Interviewer: The target is a MoaD/ThiS family protein from an unclassified member of the Spirochaetota, and the binder is a nanobody. What are the two sequences?

Designer: Residues are numbered sequentially along each chain.
Target: MRREINITIKYYSGIARELGLEGYDSAKGVVLTVRAGTRLRTVLRRAGLRRLARYSYFRGGERISAWRVLKDRDEVSCLKPSGGG
Starting nanobody, the first incumbent: QVQLVESGGGVVQPGRSLRLSCAASGSISDLVIMGWYRQAPGKQRELVASIHIIYGLTNYADSVKGRFTISRDNSKNTMYLQMNSLKPEDTAVYYCYAIDADFPGPPTDPDNAYWGQGTQVTVSS

Predicted starting complex, target first:
Amino acid sequence: MRREINITIKYYSGIARELGLEGYDSAKGVVLTVRAGTRLRTVLRRAGLRRLARYSYFRGGERISAWRVLKDRDEVSCLKPSGGG
Amino acid sequence: QVQLVESGGGVVQPGRSLRLSCAASGSISDLVIMGWYRQAPGKQRELVASIHIIYGLTNYADSVKGRFTISRDNSKNTMYLQMNSLKPEDTAVYYCYAIDADFPGPPTDPDNAYWGQGTQVTVSS
Repeated sequence: MRREINITIKYYSGIARELGLEGYDSAKGVVLTVRAGTRLRTVLRRAGLRRLARYSYFRGGERISAWRVLKDRDEVSCLKPSGGG
Repeated sequence: QVQLVESGGGVVQPGRSLRLSCAASGSISDLVIMGWYRQAPGKQRELVASIHIIYGLTNYADSVKGRFTISRDNSKNTMYLQMNSLKPEDTAVYYCYAIDADFPGPPTDPDNAYWGQGTQVTVSS
């Protein structure tokens, strides 16, 4: 039986506004429960983010791919790179 | 494909309440936003309320804030609109809508949404 994990996504660069997230608190981000084995891109697509290659993703200061499998308690920052996409 | 079926509409007196339901079926795993629009005769369709599926954050039209509450049943693919303190100006056909992650454009744009057939709400003395 596949267990669930908890993750946090923090959106920067005006991304939360583009996603229409009313009441978004940038200090807290959004917390999700997902199945173990879920990739970052799955969460981002379900949040409504499009053209995932246009963004940078970081976990603990490490740049990561949207294909990365999420781990329990991951905190991922999502930003627009300087110069756009 | 996604099918949306509304229920719960009716005729009520001002000040009363109704609860609308929207059952979603089909390929629903990629839904991003669900919500309600309404359209009174001769007027443009207007947003009433929406909920972001995975984050649970809600948005309401100013005209319904404090009176209407959108919610979703965690164990079912059903969204609800609790409509309290109904006024004659709330009379309209209420449409459930849903936006898929694969739709082009921003997830706040209803132009490519799935739509239900609508349910009539009439508030009259």
The structures and the changes in binding discussed here are all computed by a structure prediction model, not measured.

Interviewer: Suppose the incumbent acquires Asp30 to Glu, Tyr55 to Trp and Leu57 to Phe. Which direction would binding move?

Designer: Downward, most likely, and by a large margin. In the incumbent, Asp30 in CDR1 forms a salt bridge with the target's Arg45. In CDR2, Tyr55 hydrogen-bonds to the target's Tyr11 and packs against Tyr11, Leu21, Val30, Leu32 and Ala47, while Leu57 also packs on Leu21. For the variant, the model finds no placement it trusts, so no new contacts can be read. One possible reason is size: all three replacements are larger. The incumbent stays.

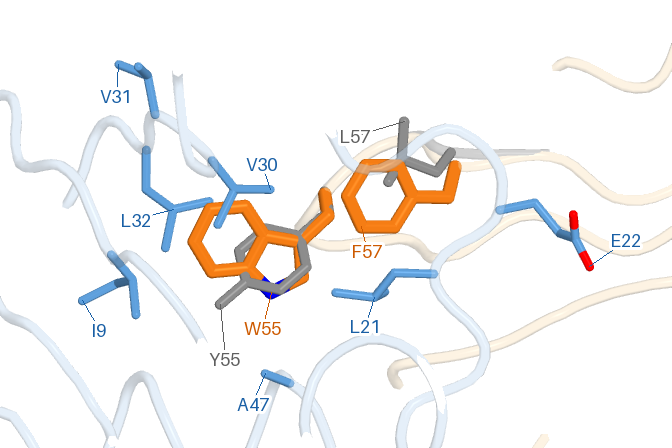
Tyr55 to Trp and Leu57 to Phe laid onto the earlier design's pose, with old side chains gray, new ones orange and target residues, including Leu21, Val30, Leu32 and Ala47, blue. Only one of the repeated predictions is pictured each time, with dashes for its possible hydrogen bonds; the discussion ignores those that don't recur across predictions.

Interviewer: Would a variant with Tyr55 to Leu, Asn59 to Val and Ala101 to Phe bind the target less well than the incumbent?

Designer: Yes, much less well, by prediction. Tyr55 holds the same broad set of contacts as before, Asn59 in CDR2 packs on the target's Glu22, and Ala101 in CDR3 only grazes Arg45 and Arg50. With the mutations, the modelled binding mode becomes unreliable. Leu is greasy enough for the packing but has no hydroxyl to hydrogen-bond with Tyr11, which may contribute. The three changes can't be separated, and none is kept.

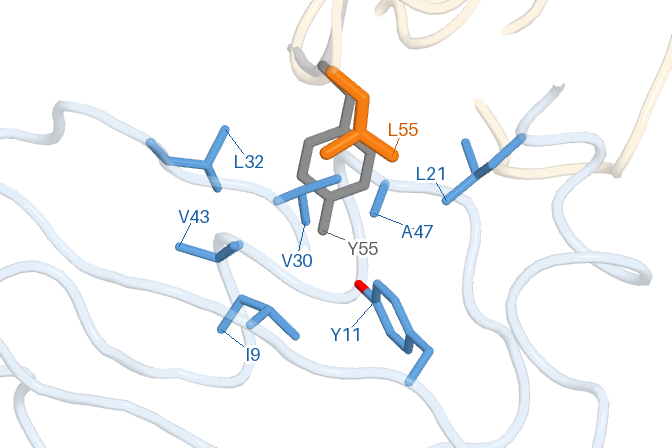
Tyr55 to Leu laid onto the earlier design's pose, near the target's Tyr11, Leu21, Val30, Leu32 and Ala47.

Interviewer: How would binding shift if the binder took on Ile54 to Asp and Pro104 to Tyr?

Designer: It would likely weaken, and the predicted drop is large. Ile54, in CDR2, packs against the target's Leu32, Arg46 and Ala47. Pro104, in CDR3, touches Arg50 only lightly. The variant has no dependable modelled position on the target. A plausible reason is that Asp puts a charge where Ile offered a greasy surface to Leu32 and Ala47, though Tyr104 may matter too. The incumbent is unchanged.

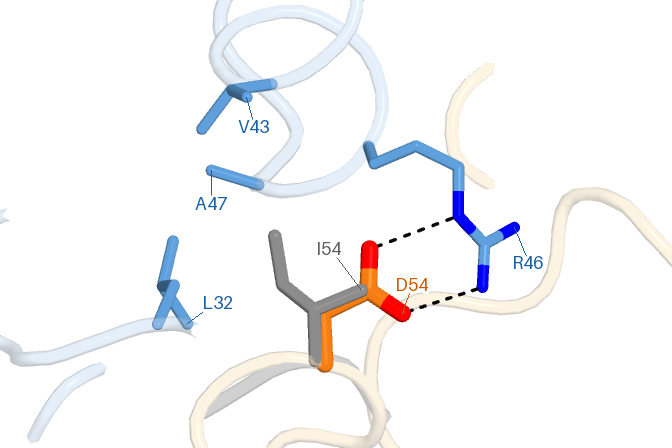
Ile54 to Asp, near the target's Leu32, Val43, Arg46 and Ala47.

Interviewer: If the incumbent acquires Val32 to Pro, Ile54 to Gln and Tyr55 to Arg, which direction would binding move?

Designer: Downward, most likely, and far. Val32 in CDR1 packs on the target's Gly48, and Ile54 and Tyr55 make the CDR2 contacts already described. The model can't settle on how this variant would sit. Gln and Arg are both more polar than the side chains they replace, which probably suits Leu32 and its apolar neighbors poorly. Since Pro32 arrives at the same time, the blame stays shared, and the incumbent stands.

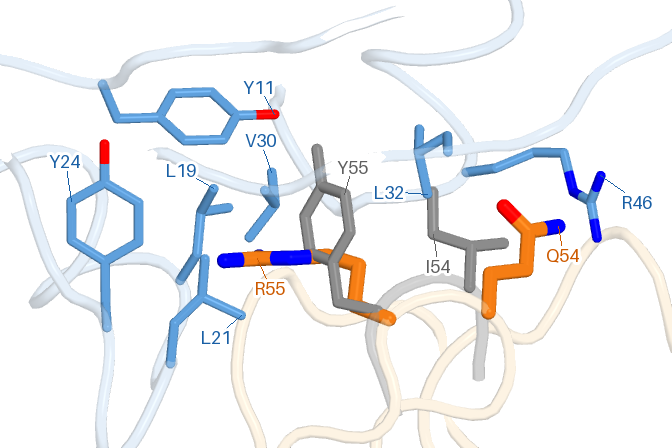
Tyr55 to Arg and Ile54 to Gln laid onto the earlier design's pose, near the target's Tyr11, Leu21, Val30, Leu32 and Arg46.

Interviewer: Would a variant with Phe103 to Tyr and Gly105 to Tyr bind less well than the incumbent?

Designer: Yes, far less well, according to the prediction. Both positions are in CDR3. Phe103 hydrogen-bonds to the target's Arg50 through its backbone, and Gly105 makes only slight contact with that same arginine. The variant gives no trustworthy arrangement at the interface. Tyr is much bulkier than Gly, so crowding near Arg50 is one possible reason. Neither mutation is carried forward.

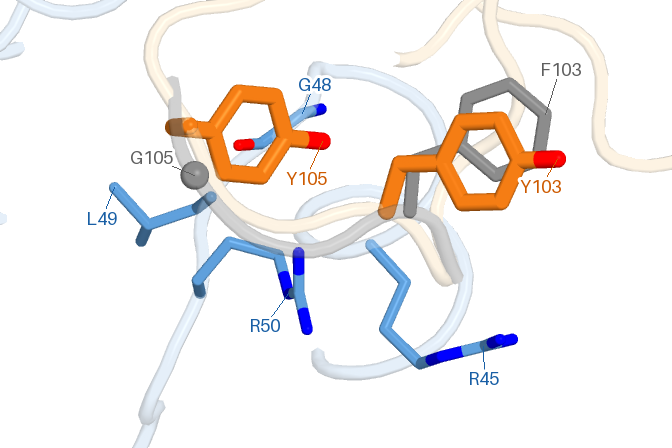
Gly105 to Tyr and Phe103 to Tyr laid onto the earlier design's pose, near the target's Arg45, Gly48, Leu49 and Arg50.

Interviewer: How would binding shift if the binder took on Gly56 to Asn, Asp102 to Asn and Phe103 to Ser?

Designer: It would probably strengthen, with a large predicted gain. Position 56, in CDR2, has no steady target contact before or after. In CDR3, Asp102's salt bridge with the target's Arg45 becomes a hydrogen bond from Asn102. Ser103 keeps the backbone hydrogen bond to Arg50, which doesn't depend on the Phe side chain. Nearby, the binder's Ala101 now packs on Arg45. These modest contact changes don't explain so large a gain, and no single mutation can be credited. All three enter the new incumbent.

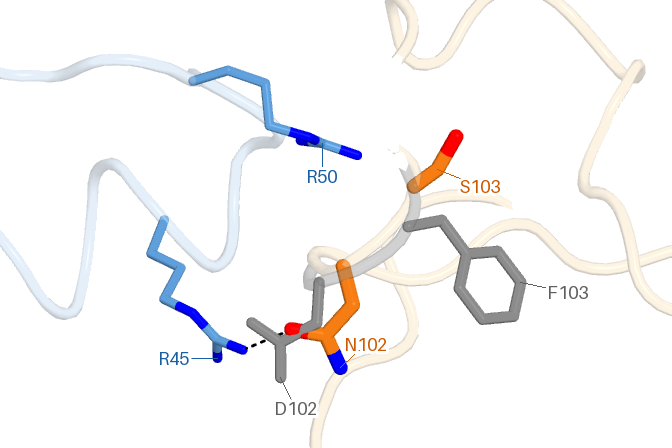
Asp102 to Asn and Phe103 to Ser, near the target's Arg45 and Arg50.

Interviewer: If this incumbent acquires Val32 to Glu and Leu57 to Asn, which direction would binding move?

Designer: Downward, most likely, by a wide margin. Val32 packs on the target's Gly48 and Leu57 on its Leu21. After the mutations, the predicted complex is too uncertain to give reliable contacts. Both changes swap a greasy side chain for a polar one, which probably costs packing, but the two can't be told apart. The incumbent with Asn56, Asn102 and Ser103 remains.

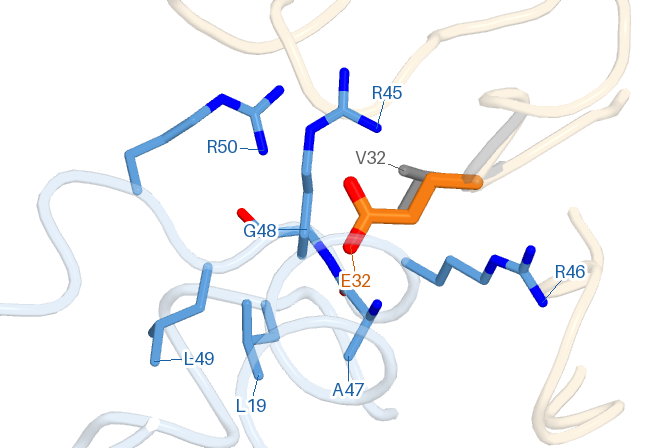
Val32 to Glu laid onto the earlier design's pose, near the target's Arg45, Arg46, Ala47 and Gly48.

Interviewer: Would a variant with Ser29 to Asn and His52 to Lys bind less well than the incumbent?

Designer: No, it is predicted to bind better, by a plain margin. In CDR1, position 29 goes from grazing the target's Arg46 to a backbone hydrogen bond with it. In CDR2, His52 packs on Leu21 and Ala47 and hydrogen-bonds to Ala47's backbone; Lys52 instead packs on Gly20 and hydrogen-bonds to its backbone. Lys is longer, which may help it reach Gly20.

Elsewhere, Asp30 adds a salt bridge with Arg46, Val32 packs on Arg46, and Ile54 packs on Val43. Packing is lost from Leu57 to Leu21, Asn59 to Glu22 and Pro107 to Leu19. The pair of mutations shares the credit, and both join the incumbent.

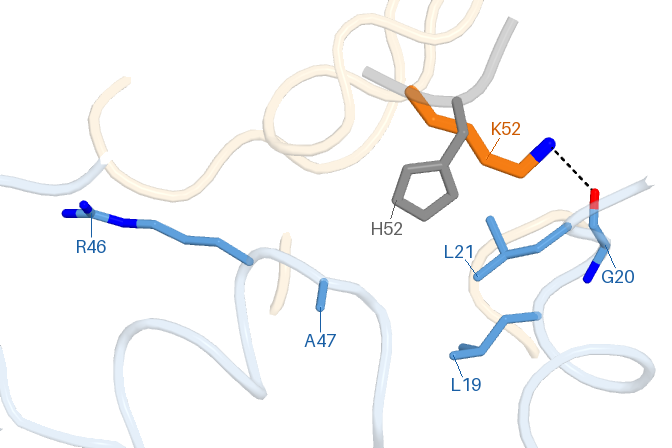
His52 to Lys, near the target's Leu19, Gly20, Leu21, Arg46 and Ala47.

Interviewer: How would binding shift if the binder took on Asp30 to Gly, Tyr55 to Leu and Ala101 to Asp?

Designer: It would likely weaken, and severely. Asp30 now has salt bridges with the target's Arg45 and Arg46. Tyr55 keeps its earlier contacts and also hydrogen-bonds to Ala47's backbone, while Ala101 packs on Arg45. The model loses confidence in where the variant binds. Gly30 has no charge to offer the arginines, a likely handicap, but Leu55 and Asp101 change as well. The incumbent holds.

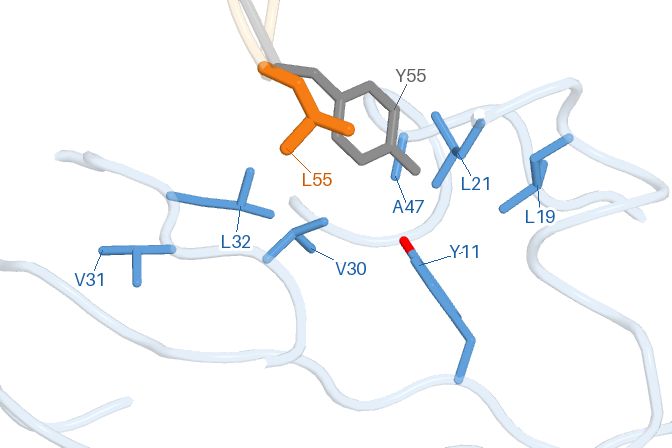
Tyr55 to Leu laid onto the earlier design's pose, near the target's Tyr11, Leu21, Val30, Leu32 and Ala47.

Interviewer: If the incumbent acquires Tyr55 to Asp and Ala101 to Thr, which direction would binding move?

Designer: Downward, most likely, with a large predicted loss. Tyr55 and Ala101 start from the contacts just described, and the variant's own contacts can't be read with any assurance. Asp is small and charged, so it probably can't replace Tyr's broad packing on Leu21, Val30 and Leu32. Whether Thr101 adds to the harm is unclear. Neither mutation is adopted.

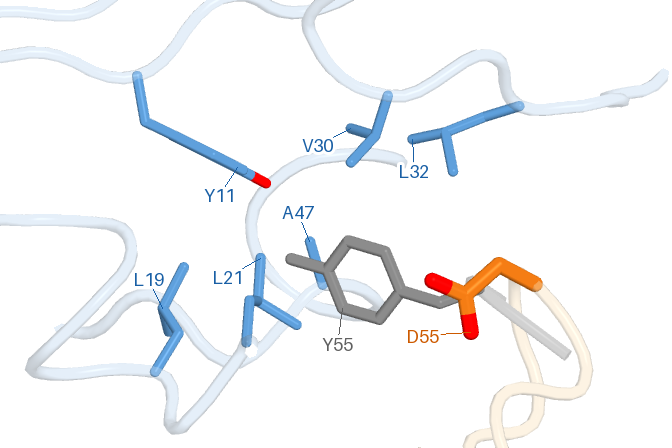
Tyr55 to Asp laid onto the earlier design's pose, near the target's Tyr11, Leu21, Val30, Leu32 and Ala47.

Interviewer: Would a variant with Tyr55 to Ile, Ser103 to Asp and Gly105 to Tyr bind less well than the incumbent?

Designer: Yes, much less well, by prediction. Besides Tyr55's contacts, the incumbent has Ser103's backbone hydrogen bond to the target's Arg50 and a light touch on Arg50 from Gly105. No credible docking emerges for the variant. Ile can pack but lacks Tyr's hydroxyl, so the hydrogen bonds at position 55 are probably lost. The CDR3 changes may contribute too. The incumbent survives.

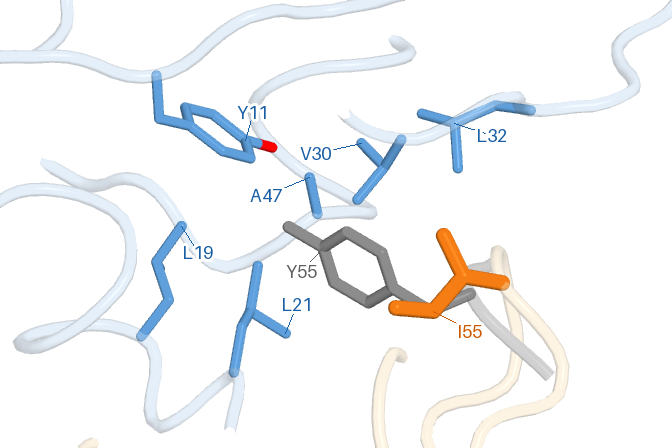
Tyr55 to Ile laid onto the earlier design's pose, near the target's Tyr11, Leu21, Val30, Leu32 and Ala47.

Interviewer: How would binding shift if the binder took on Asn29 to Glu and Tyr55 to Leu?

Designer: It would likely weaken, again by a lot. Asn29 meets the target's Arg46 through a backbone hydrogen bond, which a new side chain need not remove. Tyr55 has far more at stake, and Leu lacks both its ring and its hydroxyl. That may be the larger problem, but the pairing doesn't prove it, and the variant's interface is too poorly defined to check. Nothing changes in the incumbent.

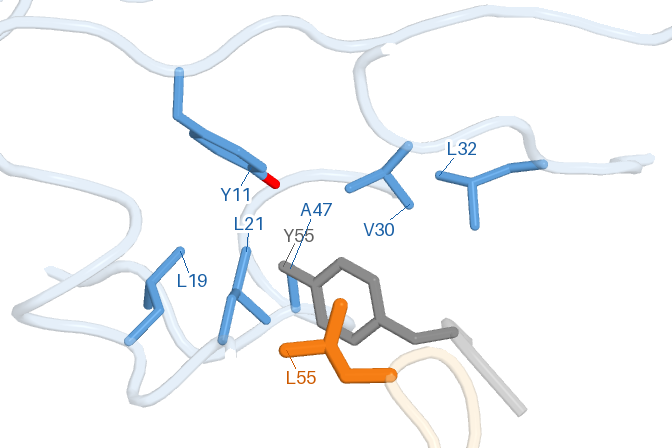
Tyr55 to Leu, near the target's Tyr11, Leu19, Leu21, Val30, Leu32 and Ala47.

Interviewer: If the incumbent acquires Lys52 to Thr and Gly105 to Lys, which direction would binding move?

Designer: Downward, most likely, and steeply. Lys52 hydrogen-bonds to the backbone of the target's Gly20 and packs on it, while Gly105 just brushes Arg50. The variant's predicted placement is not one to rely on. Thr is much shorter than Lys and may not reach Gly20, though Lys105 is an equally open suspect. Both mutations are dropped.

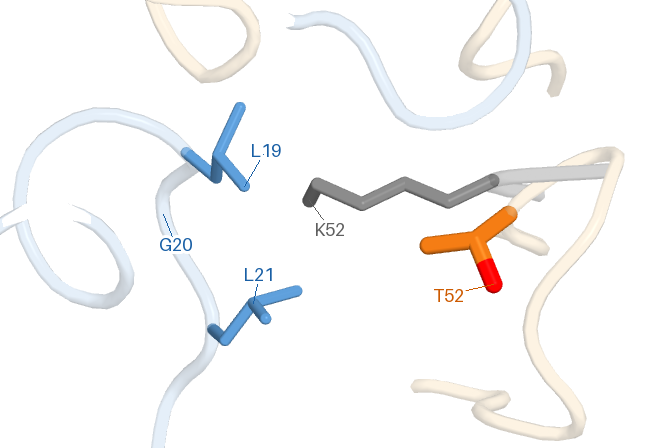
Lys52 to Thr, near the target's Leu19, Gly20 and Leu21.

Interviewer: Would a variant with Tyr55 to Asn and Ile99 to Leu bind less well than the incumbent?

Designer: Yes, far less well, as modelled. Ile99 in CDR3 has only marginal contact with the target's Arg50, so Tyr55 has more to lose. Asn is polar but has no aromatic ring, and probably can't cover the same greasy surface. The model offers no firm answer on how the variant would bind, so that remains an inference. The incumbent stays in place.

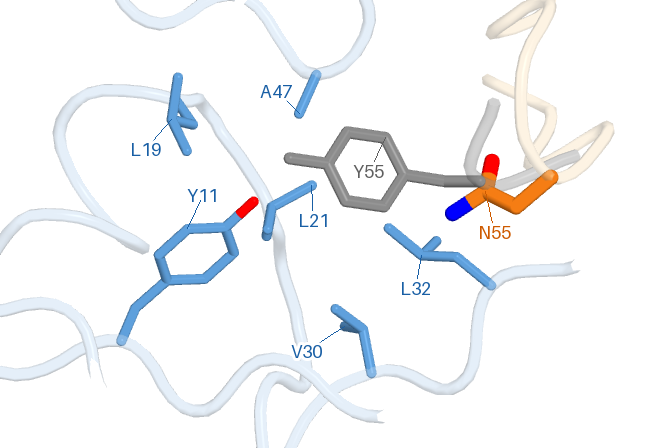
Tyr55 to Asn laid onto the earlier design's pose, near the target's Tyr11, Leu21, Val30, Leu32 and Ala47.

Interviewer: How would binding shift if the binder took on Tyr55 to Ser and Pro107 to Gly?

Designer: It would likely weaken, with another large predicted drop. Tyr55 has its usual contacts, and Pro107 in CDR3 packs on the target's Gly48. The variant's pose is left unresolved. Ser keeps a hydroxyl but is far smaller than Tyr and has no ring, so packing is the likely loss. Gly107 also gives up side-chain surface, so the cause stays shared. The incumbent is retained.

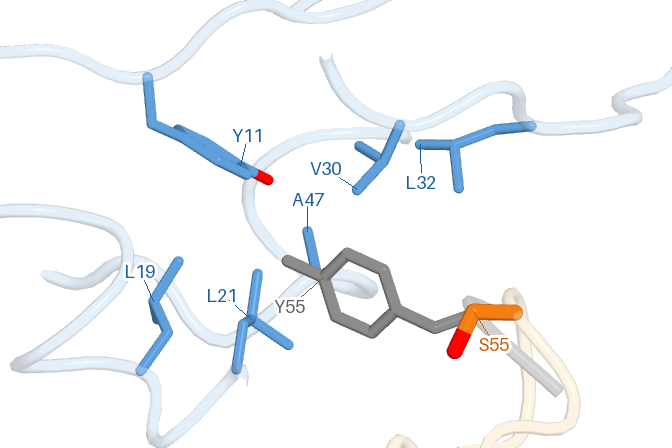
Tyr55 to Ser laid onto the earlier design's pose, near the target's Tyr11, Leu21, Val30, Leu32 and Ala47.

Interviewer: If the incumbent acquires Lys52 to Ile and Leu57 to Met, which direction would binding move?

Designer: Downward, most likely, and by a large amount. This time the contacts can be read. Lys52's hydrogen bond to Gly20's backbone disappears, and Ile52 only skims the target's Leu19, Gly20 and Leu21. Met57 packs on Leu21, which Leu57 merely grazed. Ile has no polar group to make the lost hydrogen bond, and the extra packing evidently doesn't compensate. The incumbent keeps Lys52 and Leu57.

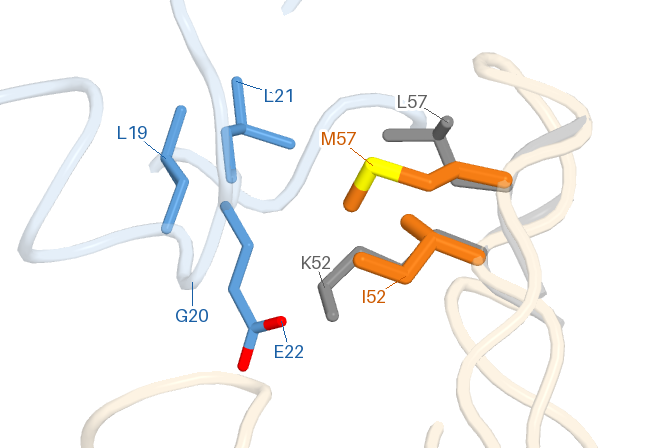
Lys52 to Ile and Leu57 to Met, near the target's Leu19, Gly20, Leu21 and Glu22.

Interviewer: Would a variant with Ile99 to Val and Ala101 to Pro bind less well than the incumbent?

Designer: No, it is predicted to bind better, by a plain margin. Val99 touches the target's Arg50 as faintly as Ile99 did. Ala101 packs on Arg45, whereas Pro101 packs on both Arg45 and Arg46 and adds a backbone hydrogen bond to Arg50. Pro's larger side chain may help with the packing. The visible gains are at 101, but the mutations come together, so Val99's share is unknown. Both are carried forward.

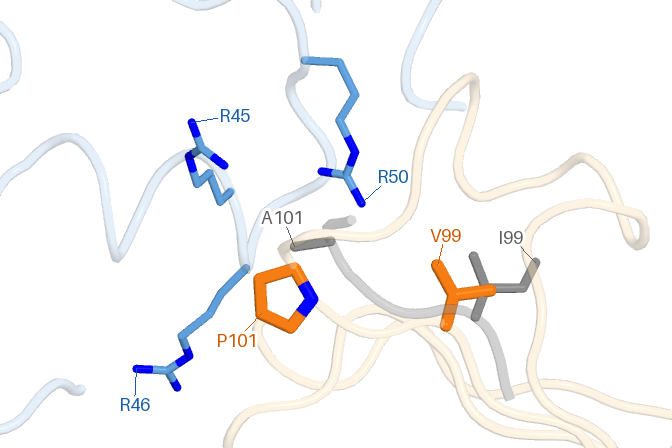
Ala101 to Pro and Ile99 to Val, near the target's Arg45, Arg46 and Arg50.

Interviewer: Which design ends up best, and how does it differ from the start?

Designer: The last variant does, with binding predicted to be far better than the starting design's. It carries seven mutations: Ser29 to Asn, His52 to Lys, Gly56 to Asn, Ile99 to Val, Ala101 to Pro, Asp102 to Asn and Phe103 to Ser.
Final nanobody: QVQLVESGGGVVQPGRSLRLSCAASGSINDLVIMGWYRQAPGKQRELVASIKIIYNLTNYADSVKGRFTISRDNSKNTMYLQMNSLKPEDTAVYYCYAVDPNSPGPPTDPDNAYWGQGTQVTVSS

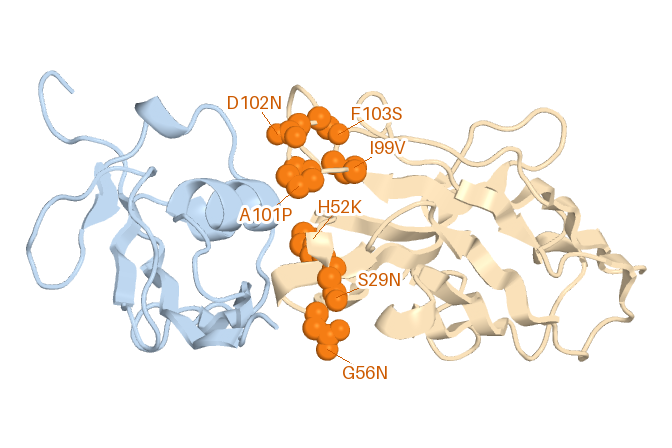
The whole final complex, with the target pale blue, the binder pale orange and the side chains that differ from the start shown as orange spheres.

Interviewer: What does this target want from a binder?

Designer: The predictions favor a Tyr at position 55, where a ring packs over the target's Tyr11, Leu21, Val30, Leu32 and Ala47 and a hydroxyl can hydrogen-bond. Trp, Leu, Ile, Arg, Asp, Asn and Ser all appear there in much weaker variants, though always alongside other mutations.

Next to it, position 54 favors a greasy side chain such as Ile against Leu32, Arg46 and Ala47; the variants with Asp or Gln do poorly. Val32 and Leu57 also look worth keeping, but the evidence is less direct: Met57 still packs on Leu21, yet its variant loses.

At position 52, Lys is favored, with a side chain that can hydrogen-bond to Gly20's backbone. Thr and Ile both feature in losing variants. That contact is not among the main ones in the final model, so the lesson is tentative.

The target's Arg45, Arg46 and Arg50 are met largely by CDR3. There the predictions favor Pro101 for packing, Asn102 for a hydrogen bond to Arg45, and backbone hydrogen bonds to Arg50 from Asp100, Pro101 and Ser103. Asn29 adds one to Arg46 from CDR1. A small residue at 103 is enough, and Gly105 is best left alone, since Tyr and Lys there occur only in losing variants.

What to avoid, then, is polar or charged replacements on the greasy CDR2 surface, and bulk at position 105. Most of these mutations are tested in combination, so single changes would be needed to assign each effect, and only experiments can show whether the final design binds.